Interviewer: The target is a bacterial DUF433 domain-containing protein: MARRIVVDPTVHFGQPCIEGTRIPVYAVLELVQAGIPFSEIVQDYYPELSVEDVSKCVEYAVQVIKAEQMSVPVAPSPVPRSGGAARGRAGWSSGFPR

The starting binder is a nanobody: EVQLVESGGGLVQPGGSLTLSCAASGFTVSSNNMAWYRQAPGKKRELVAGINSDGNTDYMDSVKGRFTISRDNAKNSVYLQMNSLRAEDTAVYYCARLRPTGDVWAGAVESWGQGTLVTVSS

Where is the site?

Designer: It spans target loop residues H12, R22 to P24 and Y46 to S50, helical residues Y26, A27 and Q43 to Y45, and strand residue R3. Numbering is sequential along each chain, not an antibody scheme. All structures and binding effects here are computed, not measured in a laboratory.

Interviewer: Is D58A in the binder's CDR2 loop, with G107I in CDR3, likely to hurt the interaction?

Designer: The starting binder has no reliable placement, so its contacts are unknown. Yes, the pair is predicted to hurt. The variant is also unplaced, leaving no structural explanation.

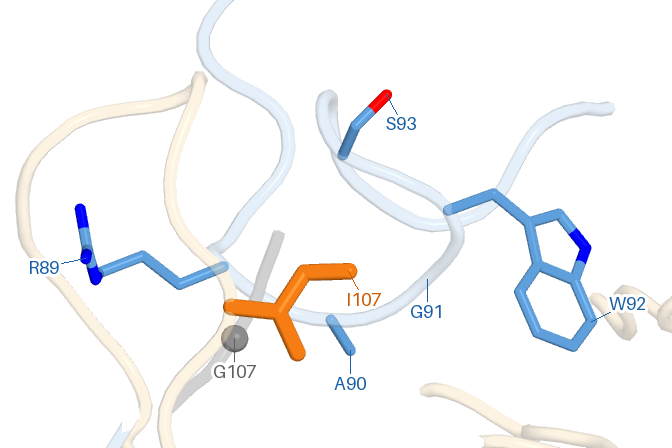
G107I, with the old residue gray, the new one orange and target residues R89 to S93 blue. Only one of the repeated predictions is pictured each time, with dashes for its possible hydrogen bonds; the discussion ignores those that don't recur across predictions.

Interviewer: With D58Y and the CDR3 substitutions D103S, G107R and V109I, does the binder hold on differently?

Designer: Yes, its predicted hold weakens. Neither version docks convincingly, so I can't single out a cause.

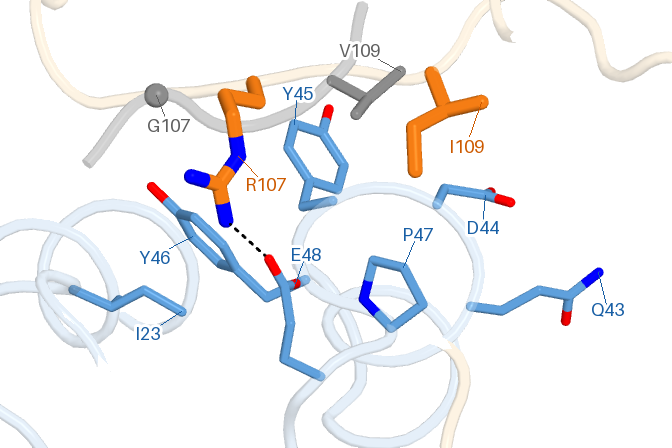
V109I and G107R with target I23 and Q43 to E48.

Interviewer: Say whether R99W, W105Q, A108F and V109W, all in CDR3, hurt or help.

Designer: They hurt predicted binding. A more aromatic loop still finds no definite position.

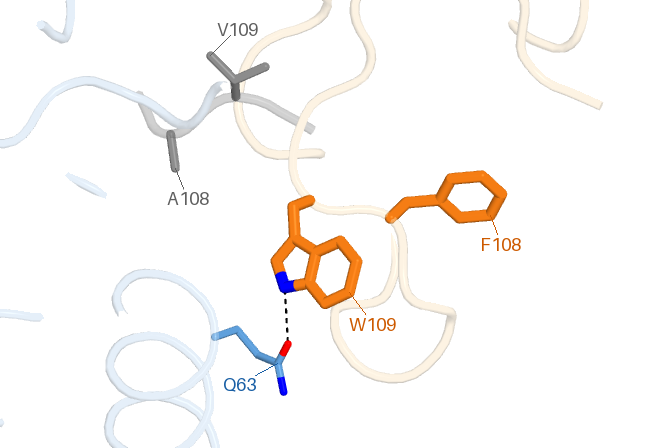
A108F and V109W with target Q63.

Interviewer: Up, down or flat: binding after A106V in CDR3?

Designer: Down, as modelled. Valine adds branched bulk, but there are no trustworthy contacts to interpret.

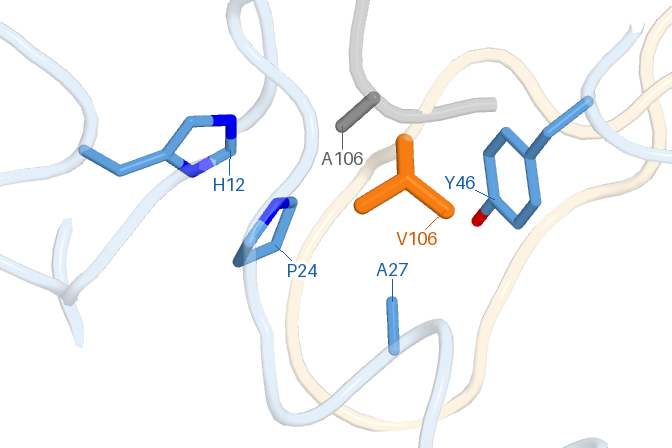
A106V with target H12, P24, A27 and Y46.

Interviewer: Suppose R99F is present. Is this a poorer binder?

Designer: No, it's predicted to be about as good. Trading charge for an aromatic ring leaves the placement unresolved, and the start remains the running best.

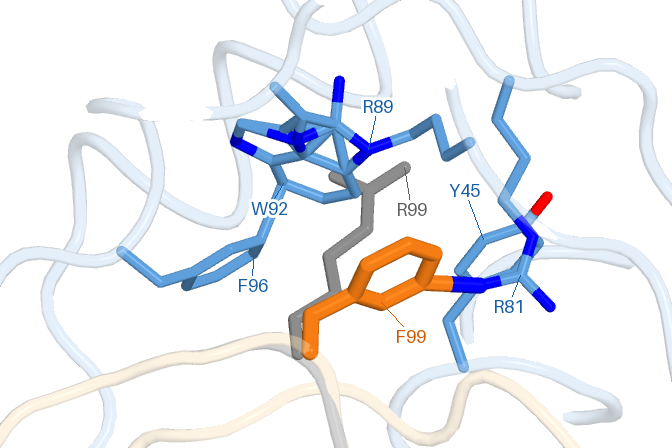
R99F with target Y45, R81, R89, W92 and F96.

Interviewer: Is A108P likely to hurt?

Designer: The alanine has no assignable partners. No, binding is predicted to improve, making this the running best. The binder now settles with P108 against target Y45 and Y46. Proline restricts the backbone and suits aromatic faces, so it may both shape CDR3 and supply a contact.

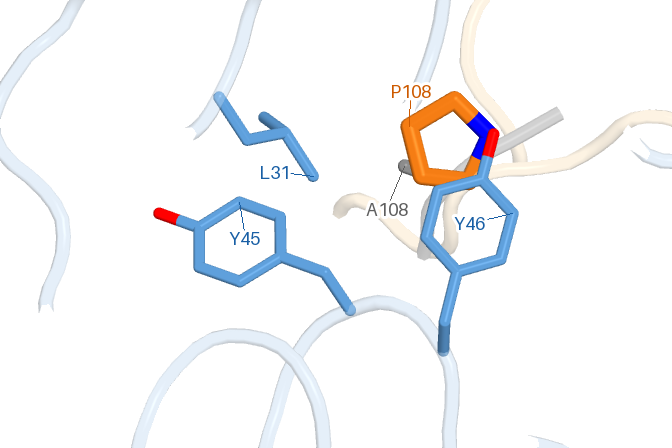
A108P with target L31, Y45 and Y46.

Interviewer: If we add R99F, D103E, G107F and V109Y, does the hold change?

Designer: Binder D103 packs against and hydrogen-bonds to target H12, and forms a salt bridge with target R22. V109 shares a backbone hydrogen bond with target Y45, while R99 and G107 graze target L31 and Y46 respectively. Yes, the predicted hold is far weaker, and the defined pose disappears. Larger side chains may crowd the loop, though no substitution is isolated.

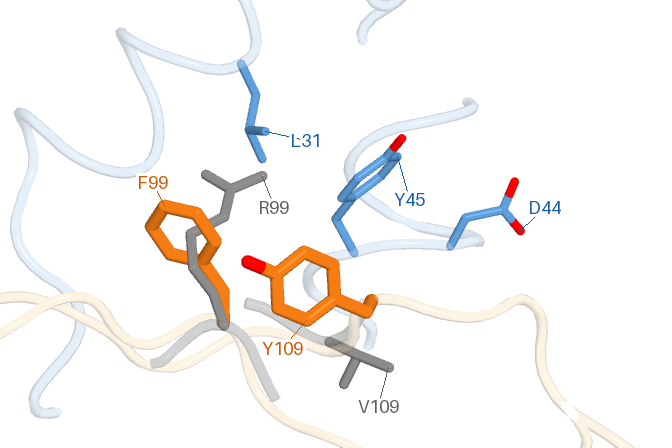
V109Y and R99F with target L31, D44 and Y45.

Interviewer: Say whether W105F with G107A hurts or helps.

Designer: W105 rests against target R22, and G107 brushes target Y46. The pair helps predicted binding and is carried forward. The new residues touch the same partners, so contacts don't explain the gain. Alanine might stiffen the loop, or the smaller ring might fit better.

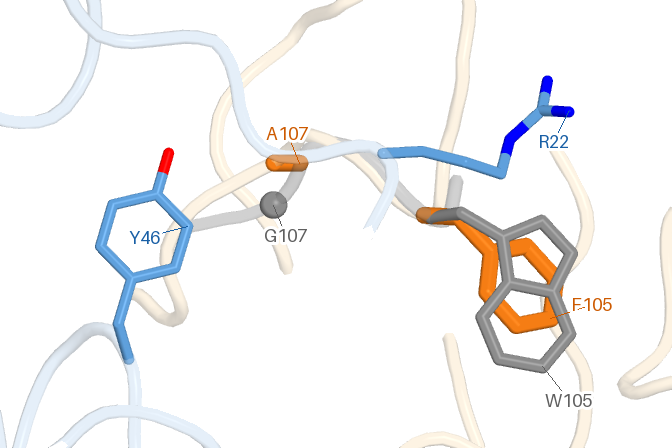
W105F and G107A with target R22 and Y46.

Interviewer: Up, down or flat after P108E?

Designer: P108 lies against target Y45 and Y46. Sharply down, in the prediction, with no dependable docking left. Glutamate probably frees the backbone while putting charge against a surface that prefers nonpolar contact.

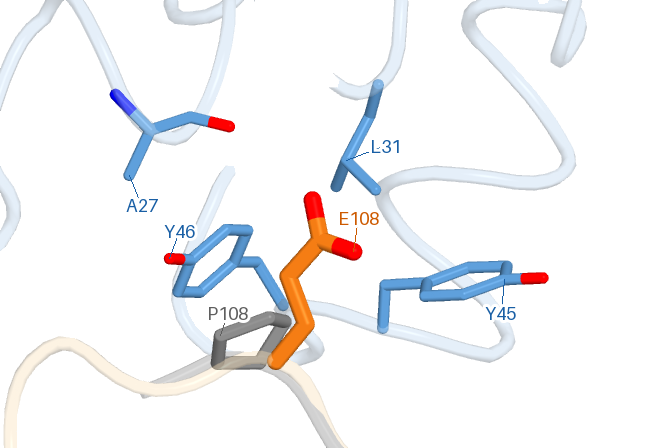
P108E with target A27, L31, Y45 and Y46.

Interviewer: Suppose the running best carries D103T, A106I, A107E and V109K. Is it poorer?

Designer: D103 engages target H12 and R22. A106 nestles against target H12 and P24, its backbone hydrogen-bonding to target Y46, which A107 skims. V109 bonds to and packs against target Y45. Yes, it's predicted to be far poorer, and its position becomes uncertain. Losing the salt bridge, crowding position 106 or adding charges near the tyrosines could each contribute.

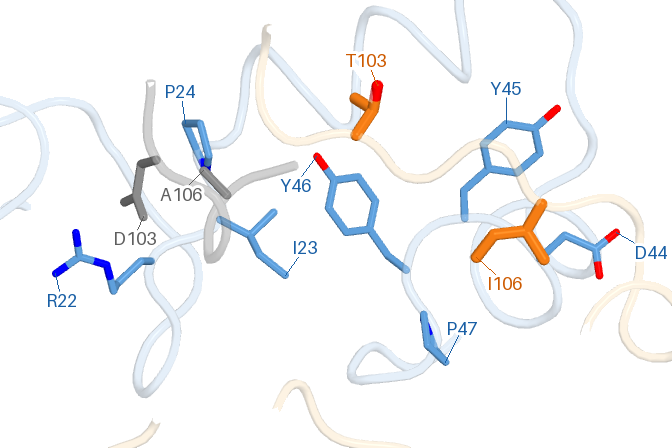
A106I and D103T with target R22 to P24 and D44 to P47.

Interviewer: Is T101F, in CDR3, likely to hurt?

Designer: T101 has no lasting partner on the target. No, it's expected to help, and F101 joins the running best. Its ring reaches target P24, Y26 and A27, plausibly adding nonpolar contact from an unused position.

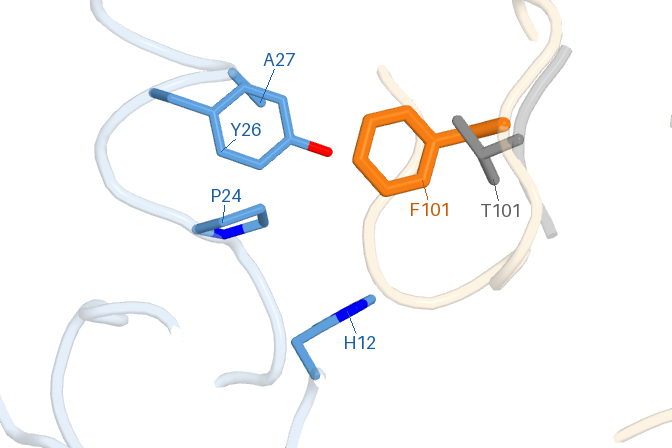
T101F with target H12, P24, Y26 and A27.

Interviewer: With D103S and V109L, does the binder hold on differently?

Designer: D103 still links target H12 and R22, and V109 pairs with the backbone of target Y45. Yes, the modelled hold weakens. L109 keeps that bond and packs against target Y45 and P47, but S103 only grazes target H12. Elsewhere, binder K44 and W112 lose contacts with target E48 and D44 respectively. Target R22 gains a hydrogen bond from binder Y59's backbone, but also a nearby like charge, binder K64. Losing aspartate's interactions is a plausible cause, though not an isolated one.

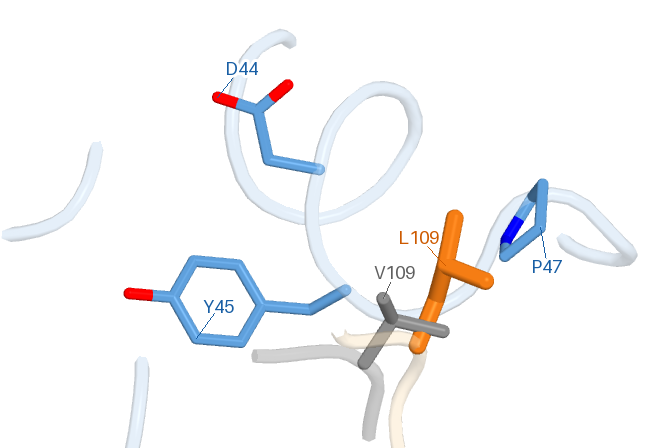
V109L with target D44, Y45 and P47.

Interviewer: Say whether E110L in CDR3 hurts or helps.

Designer: E110 makes no persistent target contact. The substitution hurts computed binding. Leucine finds no partner either, and binder R99 stops packing against target Y45. The effect may be indirect, through loop shape.

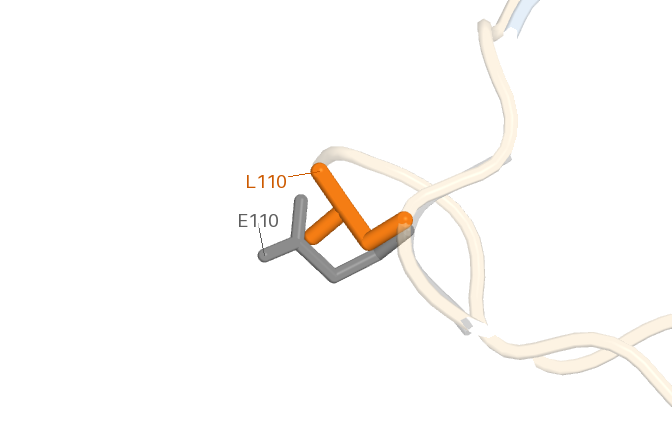
E110L, with no target residue close enough to draw.

Interviewer: Up, down or flat after R99H, D103I, F105L and P108A?

Designer: In the running best, R99 touches target Y45, D103 holds target H12 and R22, F105 leans on that arginine, and P108 meets target Y45 and Y46. Far down, by prediction, with no reliable pose. Removing the acid, the aromatic ring and the proline together probably strips away several supports.

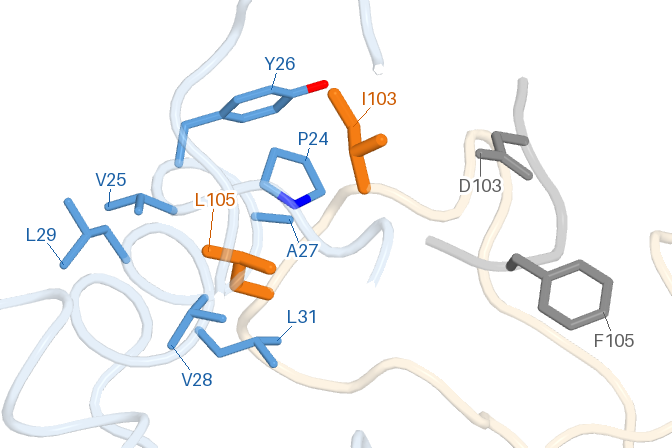
F105L and D103I with target P24 to L29 and L31.

Interviewer: Suppose we have S30G and S31T in CDR1, with R99G and G102K in CDR3. A poorer binder?

Designer: Of these, only R99 consistently touches the target, at Y45. No, a better one is predicted, and all four are kept. None of the new residues makes a stable contact, and binder F101 loses its packing against target P24, so the contacts leave this gain unexplained.

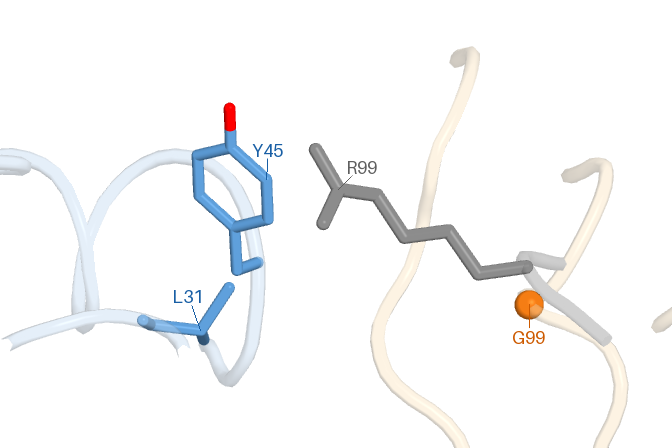
R99G with target L31 and Y45.

Interviewer: Is F105Q with A107K likely to hurt?

Designer: F105 lies against target R22, and A107 lightly touches target Y46. Yes, predicted binding suffers badly, and the binder has no clear placement. Glutamine gives up the aromatic face beside the arginine, while lysine may be too long or too charged for position 107. Either could be responsible.

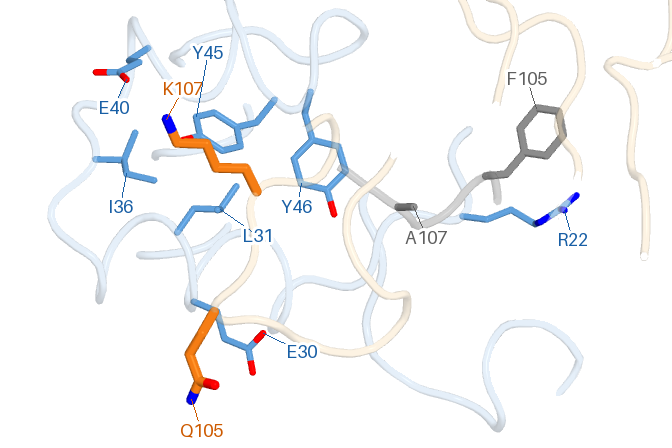
F105Q and A107K with target R22, E30, L31, Y45 and Y46.

Interviewer: If we swap in D58E and P108L, does the hold change?

Designer: D58 forms a salt bridge with target R22, and P108 sits on target Y45 and Y46. Yes, the predicted hold is much weaker. E58 loses the bridge despite keeping its charge, while L108 touches both tyrosines and also target L31. Acid length, proline's rigidity or both may matter more than the added contact.

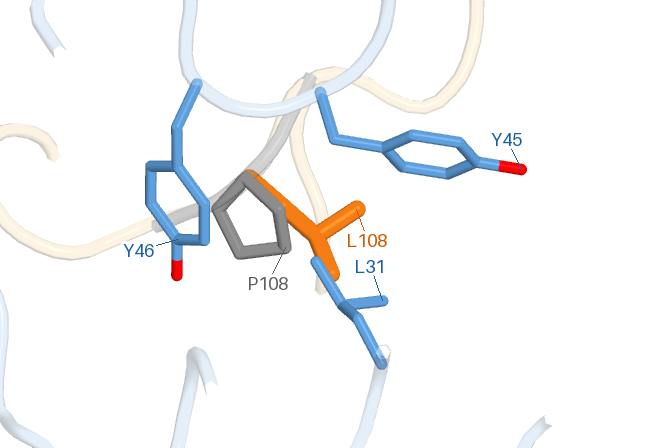
P108L with target L31, Y45 and Y46.

Interviewer: Which design is best overall?

Designer: The one carrying S30G, S31T, R99G, T101F, G102K, W105F, G107A and A108P: EVQLVESGGGLVQPGGSLTLSCAASGFTVGTNNMAWYRQAPGKKRELVAGINSDGNTDYMDSVKGRFTISRDNAKNSVYLQMNSLRAEDTAVYYCARLGPFKDVFAAPVESWGQGTLVTVSS

It is predicted to bind far better than the start, with a confidently modelled interface.

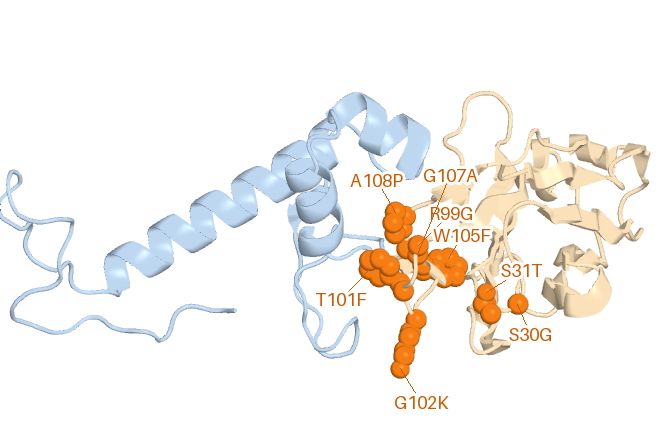
The final complex, with the target pale blue, the binder pale orange and side chains that differ from the start as orange spheres.

Interviewer: What does this target want from a binder?

Designer: The predictions favor proline at binder position 108, against target Y45 and Y46, and phenylalanine at 101, against target A27. Each helps as a lone substitution. They also favor surrounding target R22 with aspartates at 58 and 103 and an aromatic ring at 105, with D103 engaging target H12 as well, although that evidence comes from grouped substitutions.

Binder A106 and V109 make backbone hydrogen bonds to target Y46 and Y45 respectively, and suit modest nonpolar side chains. Framework Y37, R45 and W112 gather around target P47, with W112 also bonding to the backbone of target D44.

The predictions argue against replacing P108, enlarging A106 or putting leucine at 110. More tentatively, they favor keeping both aspartates and avoiding bulk or charge at 107 and 109.